Biochemist: A phenylalanine on a loop, with tyrosines and a leucine for company, marks this site on the DUF1566 domain-containing protein from Nitrogeniibacter aestuarii.

The target sequence is MRRSKKQGRQALSEASCVGERSVKWLQMVGVLLCAPLTPLMGHAGDAEGAVGCKAGAGAEQSEPRAFGRYVLHGAIVFDQDTQLTWQRCSVGQRWDNARGCVGDVRFFSFDEAQEQGGGQWRVPTKEELGSLVDQARVEAKRTPTIDPVAFPNLDKINYGYWSSTPSDASQGWYVGFNAGDLEFSHRYRGYLFAVRLVCGEP

The starting design, a 71-residue minibinder, is MSLVEKLYEEALVKIILYFRQNDIEYDIEDFAKVIKKYADKFSDEELKEIYKMVYEDDGDVEEFLRLVRER

Co-folded model of the target and the binder:
Amino acid sequence: MRRSKKQGRQALSEASCVGERSVKWLQMVGVLLCAPLTPLMGHAGDAEGAVGCKAGAGAEQSEPRAFGRYVLHGAIVFDQDTQLTWQRCSVGQRWDNARGCVGDVRFFSFDEAQEQGGGQWRVPTKEELGSLVDQARVEAKRTPTIDPVAFPNLDKINYGYWSSTPSDASQGWYVGFNAGDLEFSHRYRGYLFAVRLVCGEP
Amino acid sequence: MSLVEKLYEEALVKIILYFRQNDIEYDIEDFAKVIKKYADKFSDEELKEIYKMVYEDDGDVEEFLRLVRER
Repeated sequence: MRRSKKQGRQALSEASCVGERSVKWLQMVGVLLCAPLTPLMGHAGDAEGAVGCKAGAGAEQSEPRAFGRYVLHGAIVFDQDTQLTWQRCSVGQRWDNARGCVGDVRFFSFDEAQEQGGGQWRVPTKEELGSLVDQARVEAKRTPTIDPVAFPNLDKINYGYWSSTPSDASQGWYVGFNAGDLEFSHRYRGYLFAVRLVCGEP
Repeated sequence: MSLVEKLYEEALVKIILYFRQNDIEYDIEDFAKVIKKYADKFSDEELKEIYKMVYEDDGDVEEFLRLVRER
């Protein structure tokens, strides 16, 4: 059995700057005093995601949470295996701290999908998008074949996502997060798929 | 207005995705019957695109167009 209460706290307490006041003090004014505490503490797997990849505002109050290969941080997630940062919601949805991704997934043609990036956020290459395929879920035949904690609330029927990678003049590459599907496939550019945005170097 | 925006305005995106996922159970006649109700809102070229959103090729696209437009 596990010692349920100690895991998250003890991980934090083993950091070099552990031992500060861990009080539920709501008035954390003068936040500059805590520079070595969390977002600046040697970038514990979430630093690159926080530096160039904002989840709307740097004022997101969520603490980073490790979850397997992922570091969850509000509306974004850092993938420790690829060093990429992803939006947790599909384009068309928005992040809600209590509910996850709310609203309908929006679907696009290939060319419209390429227009969905903005700022540091871009449409992933087929390889980047394919890296999100969860092989344990593939082997277990569990749909969706993407981590449902890191990436909640996918459309209940359509699991296809456009990449930025053209296949030829009439087709683009996509990833289907369906059990039993190939990891990469190509489809007519007019076909309607979802988009998930990524930040970081390809 | 883009075709995809028109499809959203007519609440057709989910219908198209449904037929795409169920293309063994439903044929072009079944799909055409549904799309026919909206035919006046789309050009022939837009209808051909709608066909290709489900079937990926242009094999029966002219038959689809005929079925959608027949009275």

What kind of evidence do we have?

Structural biologist: The structures, and whether each change helps or hurts binding, are computed predictions that no measurement confirms.

Biochemist: The first round is V13H, in the binder's second helix, where Val13 rests against the target's Phe107. How does it fare against the starting design?

Structural biologist: Far worse in the prediction, so Val13 stays. No reliable binding arrangement emerges. A larger, polar histidine probably fits poorly where a small hydrophobic side chain meets the aromatic ring.

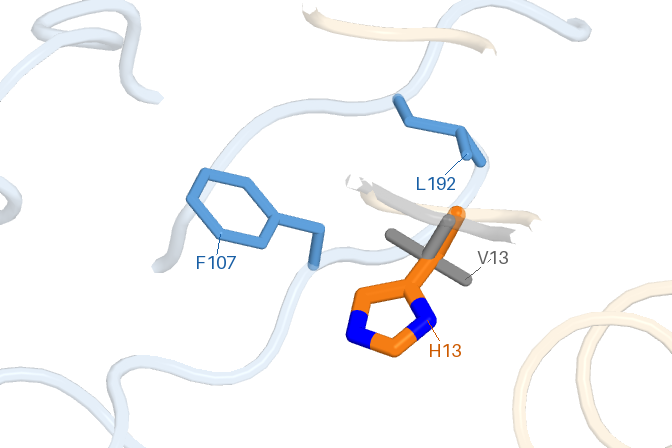
V13H is overlaid on the earlier pose, with the old side chain gray, the new one orange, and target Phe107 and Leu192 blue. These views use one predicted model apiece and draw its polar contacts as dashes; only those that persist from model to model count as bonds in the text.

Biochemist: Q21T shortens a side chain lying against target Ile157. Does it bind more tightly or more loosely?

Structural biologist: More tightly, as modelled, and it becomes the current lead. Thr21 still meets Ile157, while the binder shifts and its Arg20 gains a hydrogen bond to target Asn158. The shorter side chain may let the helix settle better.

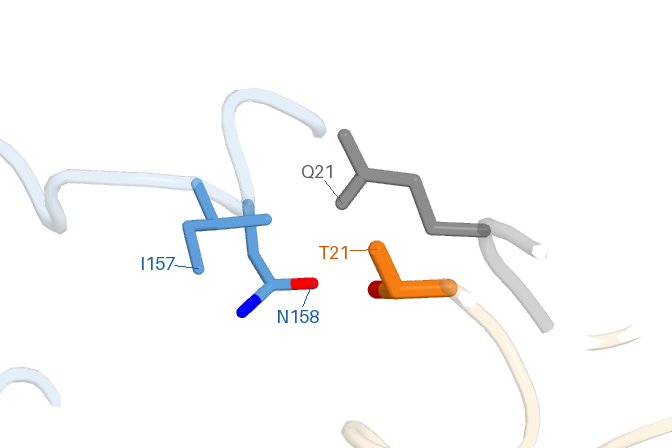
Q21T is shown with target Ile157 and Asn158.

Biochemist: Next come S2T, L17Q and Y26I. Ser2 hydrogen-bonds to target Glu112, Leu17 touches target Phe107, and Tyr26 has no lasting contact. Does this variant retain less affinity?

Structural biologist: Yes, far less is predicted, and it is dropped. Gln17 adds contacts with target Asn158 and the Leu192 backbone, but Thr2 only grazes Glu112. In the shifted pose, binder Arg20 loses its hydrogen bonds and approaches the target's positive Arg187. That may be the cost, though no single mutation can be blamed.

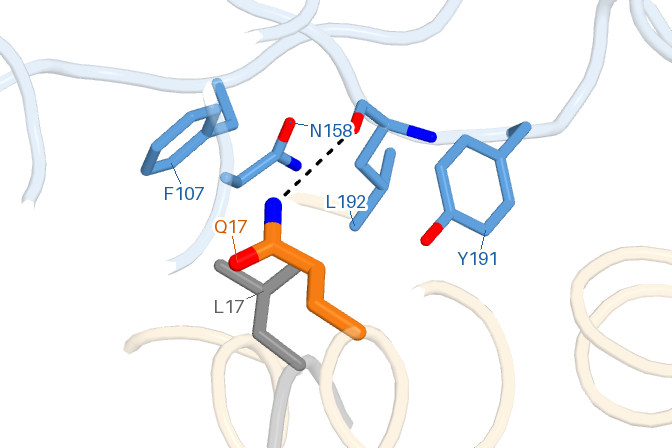
L17Q is shown with target Phe107, Asn158, Tyr191 and Leu192.

Biochemist: K14P replaces a second-helix lysine that forms a salt bridge with target Asp104. Does it weaken or strengthen the grip?

Structural biologist: It greatly weakens the predicted grip, leaving no dependable pose. Proline removes the charge and lacks the backbone hydrogen a helix needs, so it probably distorts this one.

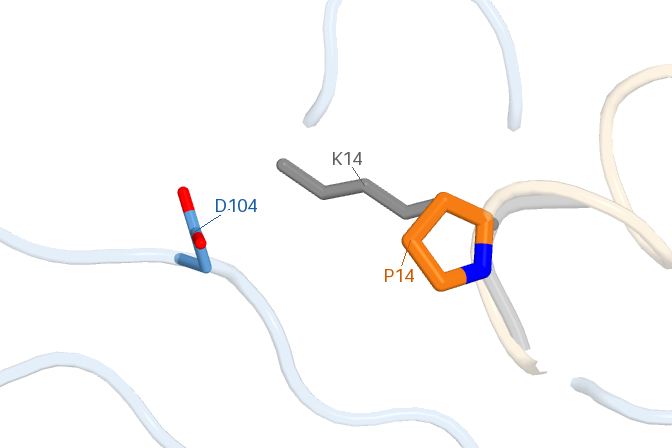
K14P is overlaid on the earlier pose beside target Asp104.

Biochemist: Now L17Q and Y26I come with R20Q. Leu17 touches target Phe107, Tyr26 has no steady partner, and Arg20 lies against target Tyr191 while bonding to the Leu192 backbone. What is the net effect?

Structural biologist: A computed gain in binding, so all three join the current lead. The pose shifts. Gln20 keeps that bond and adds backbone hydrogen bonds with target Lys5 and Tyr191, and Ile26 also meets Lys5. Binder Val4, Ile16, Gln17 and Gln20 now gather around Leu192. Neutral glutamine may suit the neighborhood of target Arg187 better than arginine, but its effect is not isolated.

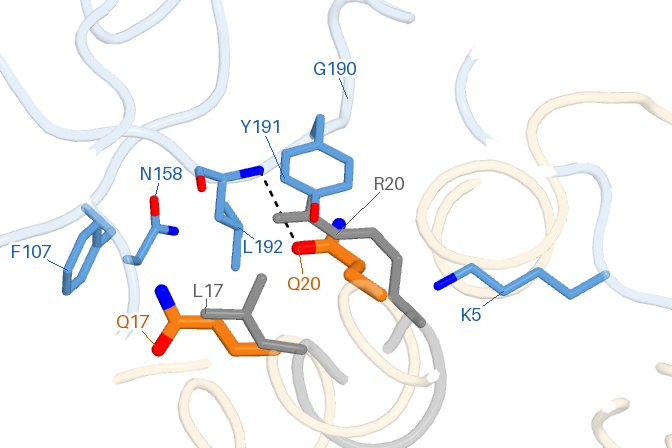
R20Q and L17Q are shown with target Lys5, Phe107, Tyr191 and Leu192, the old binder overlaid on the new pose.

Biochemist: V4T changes a first-helix valine that touches target Glu112 and Leu192, with a backbone hydrogen bond to the former. How does it fare?

Structural biologist: It is predicted to fare worse than the current lead. Thr4 hydrogen-bonds to Glu112, but both it and binder Ile16 lose Leu192. Threonine has nearly valine's shape, so the likely problem is a hydroxyl where the leucine favors a methyl.

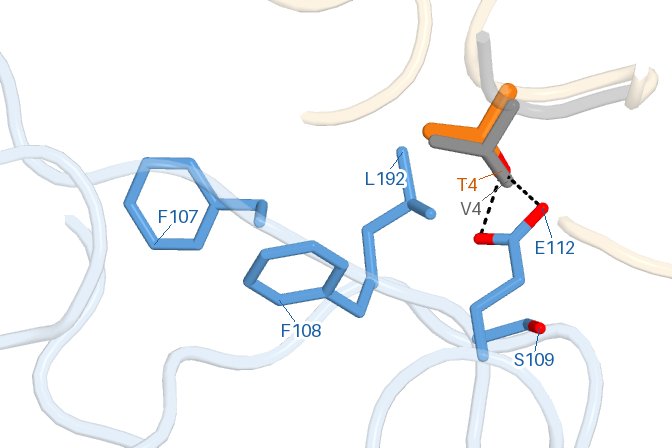
V4T is shown with target Phe107, Glu112 and Leu192.

Biochemist: Then Y8R with E56G. Tyr8 lies along target Arg106 and bonds to the Phe107 backbone; Glu56 pairs with target Arg187 and touches Tyr188. Is binding tighter or looser?

Structural biologist: Much looser, by prediction. Arg8 keeps the backbone bond and gains a salt bridge to target Glu112, but puts its charge beside Arg106. Gly56 loses the Arg187 bridge. Repulsion and the missing ion pair could both contribute.

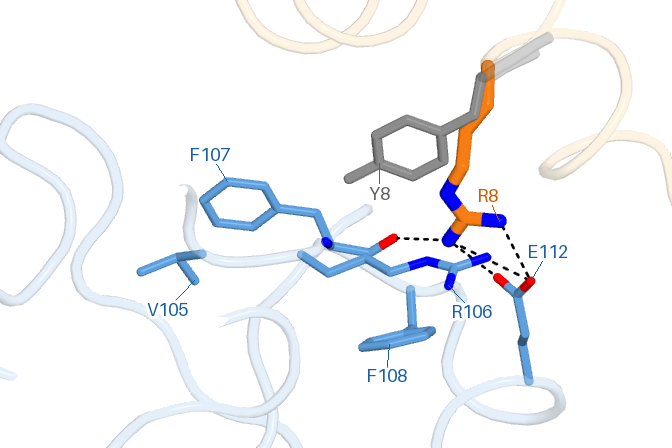
Y8R is shown with target Arg106, Phe107 and Glu112.

Biochemist: Q20L comes with Y51D. Gln20 bonds with target Lys5, Tyr191 and Leu192, and Tyr51, in the fourth helix, with target Arg3. Is less affinity retained?

Structural biologist: Yes, far less is expected, and the binder finds no convincing placement. Leucine's side chain cannot hydrogen-bond, and aspartate lacks tyrosine's reach and bulk, so either might be responsible.

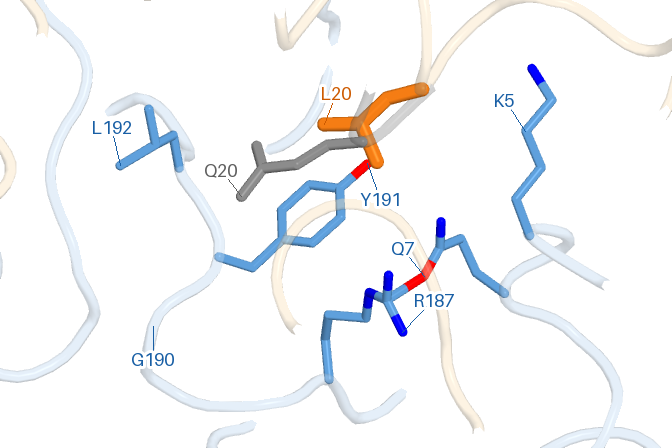
Q20L is shown with target Lys5, Tyr191 and Leu192.

Biochemist: Consider V4I, D23L and D57G. Val4 contacts target Glu112 and Leu192, Asp23 brushes target Gln7, and Asp57 forms a salt bridge with target Arg3. What happens to the grip?

Structural biologist: The modelled grip weakens. The binder moves, Ile4 trades Leu192 for target Phe108, and binder Ser2 lets go of Glu112. Leu23 has no stable partner, and Gly57 loses the bridge. Extra bulk at position 4 may displace the helix, though the lost charge pair could matter too.

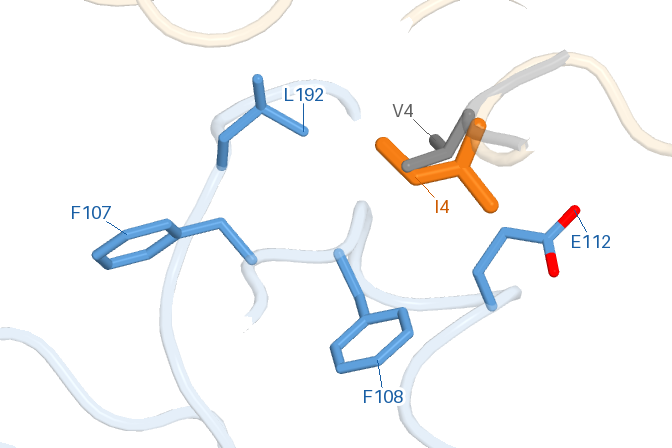
V4I is shown with target Phe108, Glu112 and Leu192, the old binder overlaid on the new pose.

Biochemist: N22S and D57N alter Asn22, which has a backbone hydrogen bond with target Lys5, and Asp57, the partner of target Arg3. What is the net effect on binding?

Structural biologist: A large predicted loss. Ser22 keeps its bond, but Asn57 makes no lasting contact, and binder Phe19 and Ile26 lose Lys5 as the pose changes. Removing the negative charge is a plausible cause, although neither mutation appears alone.

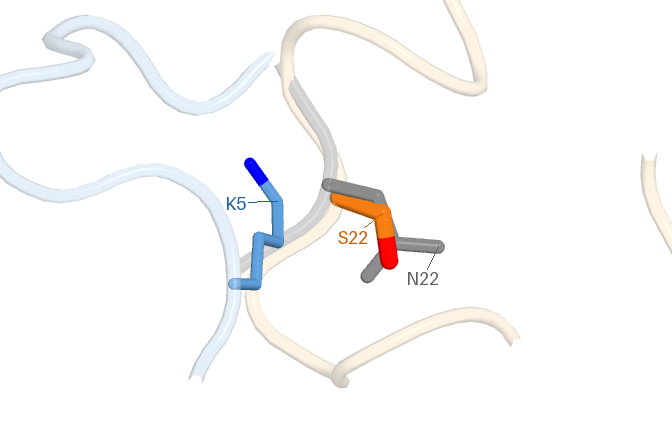
N22S is shown with target Lys5, the old binder overlaid on the new pose.

Biochemist: T21K replaces a threonine that only skims target Lys5 and Tyr191. How does that fare?

Structural biologist: About equally in the prediction, so the current lead stands. Lys21 just brushes Lys5, and binder Glu25 loses target Ser4. Position 21 now seems peripheral enough to tolerate a long, charged side chain.

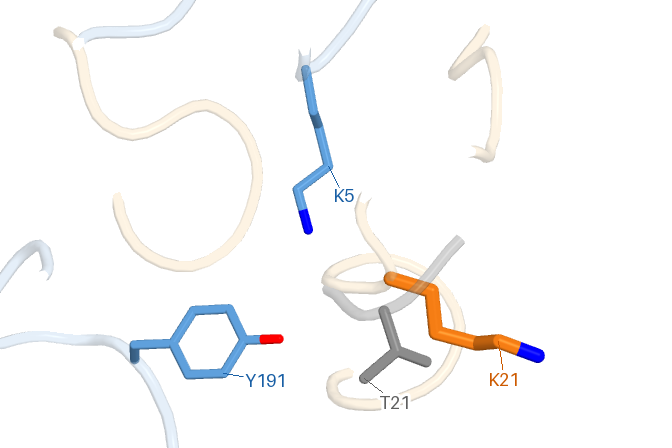
T21K is shown with target Lys5 and Tyr191.

Biochemist: In Y51T with E63K, the old Tyr51 hydrogen-bonds to target Arg3, and Glu63, in the fifth helix, touches target Met1. Tighter or looser?

Structural biologist: Far looser, as computed, with no trustworthy pose to inspect. Losing the aromatic ring or reversing the charge might disturb these contacts or the binder's own fold.

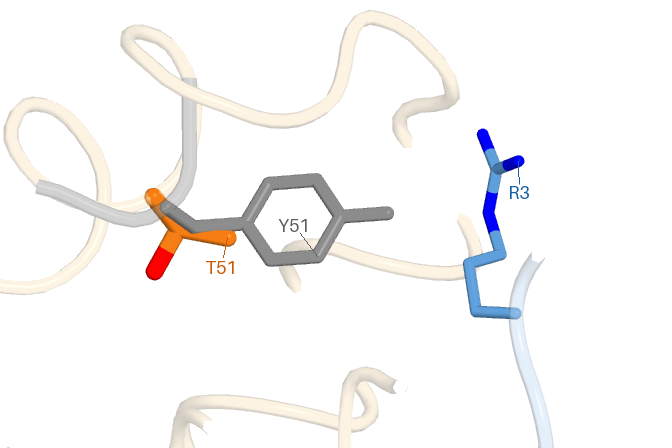
Y51T is overlaid on the earlier pose beside target Arg3.

Biochemist: E29I is paired with Y51A. Glu29, in the third helix, grazes target Met1 and Arg2, while Tyr51 bonds to target Arg3. Does the variant retain less affinity?

Structural biologist: Yes, its predicted affinity is much lower. Neither new residue holds the target, and binder Ser2 and Val4 lose contacts as the pose shifts. Each variant lacking Tyr51 does badly, suggesting that it matters, but each carries a second mutation.

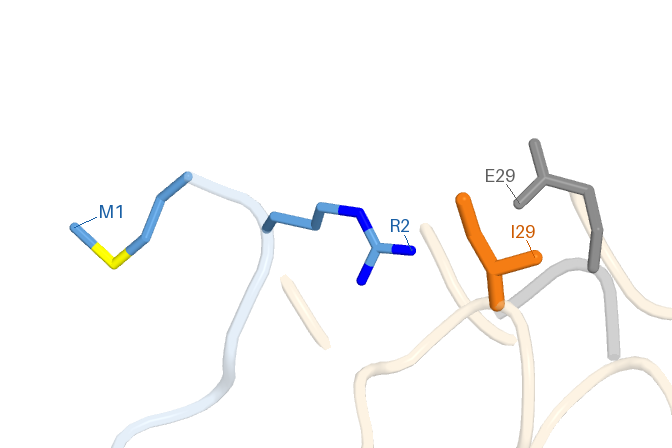
E29I is shown with target Met1 and Arg2.

Biochemist: Now T21K comes with D23A. Thr21 lightly touches target Lys5 and Tyr191, and Asp23 skims target Gln7. Does the pair weaken or strengthen the grip?

Structural biologist: It strengthens the predicted grip, and both enter the current lead. Lys21 only brushes target Ile157 and Tyr191, Ala23 has no steady contact, and binder Phe19 and Gln20 lose their bonds to Lys5, so the contacts don't explain the gain. Since T21K alone changes little, D23A probably contributes, perhaps because alanine favors a helix more than aspartate does.

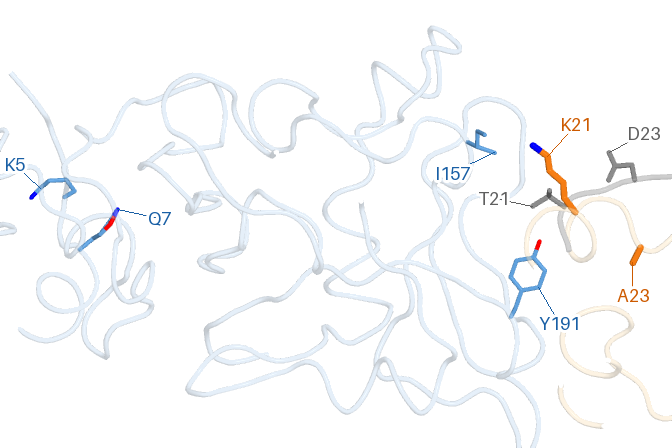
T21K and D23A are shown with target Lys5, Gln7, Ile157 and Tyr191.

Biochemist: Take V4I with Q20I. Val4 sits against target Glu112 and Leu192; Gln20 contacts target Tyr191 and bonds to the Leu192 backbone. What is the net effect?

Structural biologist: A large computed loss of binding, without a credible pose. Both mutations alter the fit around Leu192, and isoleucine cannot replace glutamine's side-chain hydrogen bond, so both may hurt.

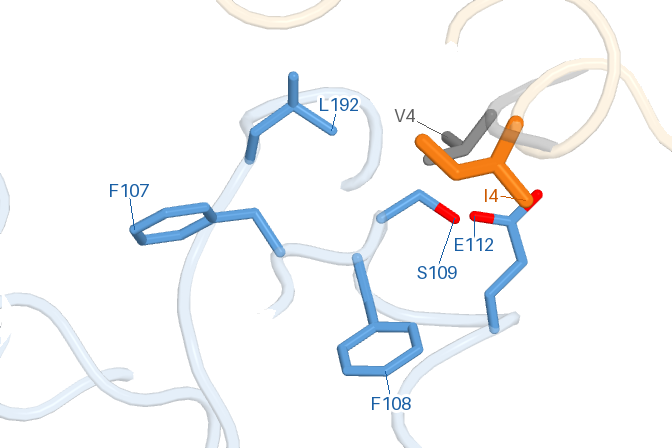
V4I is overlaid on the earlier pose near target Phe108, Glu112 and Leu192.

Biochemist: S2T alone changes the serine that touches and hydrogen-bonds to target Glu112. How does it compare with the current lead?

Structural biologist: It is predicted to do about as well, and Ser2 stays. Thr2 makes the same contacts, presumably because it keeps the hydroxyl.

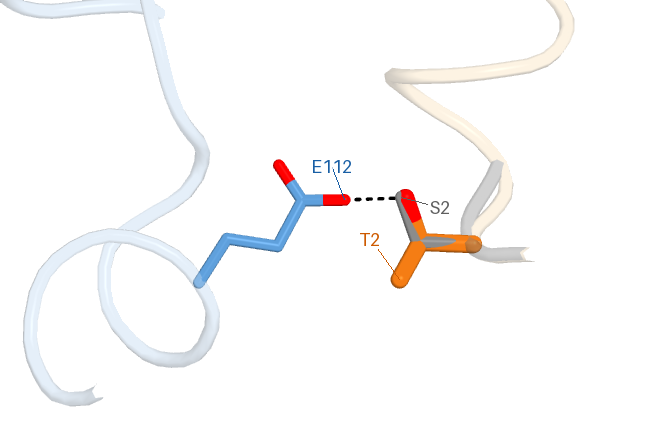
S2T is shown with target Glu112, the old binder overlaid on the new pose.

Biochemist: Next are Q17L, Q20R and K21N. Gln17 meets target Phe107 and Leu192, Gln20 holds target Tyr191 and Leu192, and Lys21 grazes target Ile157 and Tyr191. Is binding tighter or looser?

Structural biologist: Much looser in the model. Asn21 bonds to target Asn158 and Arg20 keeps the bond to the Leu192 backbone, but the binder shifts, and its positions 4, 16, 17 and 20 stop nestling against that leucine. This suggests the two glutamines together support the cluster, though Asn21 may share the blame.

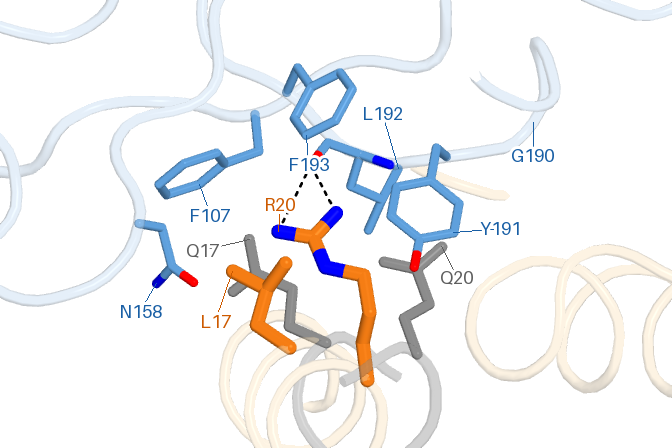
Q20R and Q17L are shown with target Phe107, Asn158, Tyr191 and Leu192.

Biochemist: L3F comes with Q20N. Leu3 hardly reaches target Glu112, while Gln20 rests on target Tyr191 and Leu192 and bonds to the latter's backbone. Is less affinity retained?

Structural biologist: Yes, far less is predicted, and no reliable pose appears. Asparagine keeps the amide but may be too short to reach the backbone; the bulky Phe3 could also interfere.

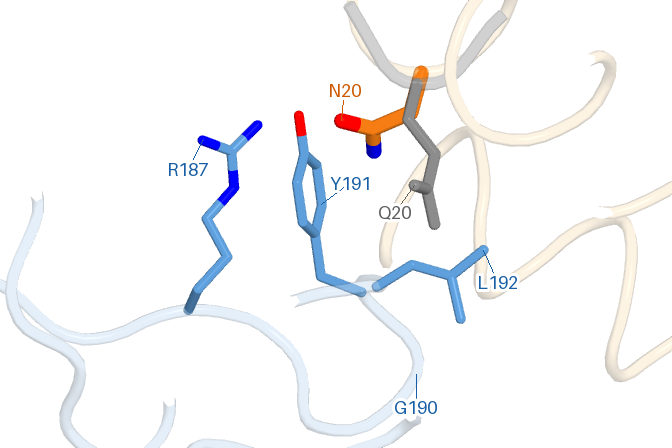
Q20N is overlaid on the earlier pose near target Arg187, Tyr191 and Leu192.

Biochemist: Which design is best overall?

Structural biologist: The one carrying L17Q, R20Q, Q21K, D23A and Y26I relative to the start. It is predicted to bind far better, with a confidently modelled interface.

Its sequence is MSLVEKLYEEALVKIIQYFQKNAIEIDIEDFAKVIKKYADKFSDEELKEIYKMVYEDDGDVEEFLRLVRER

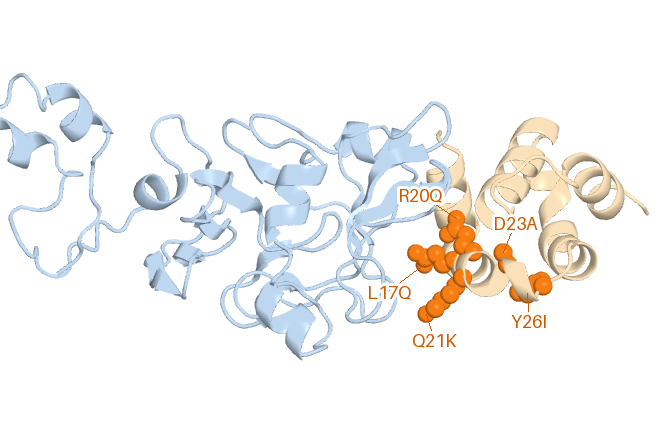
The final complex shows the target in pale blue, the binder in pale orange, and side chains that differ from the start as orange spheres.

Biochemist: So what does this target want from a binder?

Structural biologist: The predictions favor surrounding target Leu192 with a small hydrophobic side chain at binder position 4, isoleucine at 16, and glutamines at 17 and 20. Gln17 also covers target Phe107, and Gln20 offers a neutral amide long enough to reach the Leu192 backbone.

Around that center, they favor a hydroxyl at binder position 2 for target Glu112, tyrosine at 8 for target Arg106 and the Phe107 backbone, and an acid at 56 for target Arg187. Binder Glu49 and Lys52 meet target Tyr188, and binder Met53 meets target Gly190 and Leu192, though no round varies them.

They disfavor proline at binder position 14, histidine at 13 and threonine at 4. Less certainly, because those mutations come in combinations, they argue against extra bulk at 4, positive charge at 8 or 20, and replacing binder Gln20, Tyr51 or Asp57.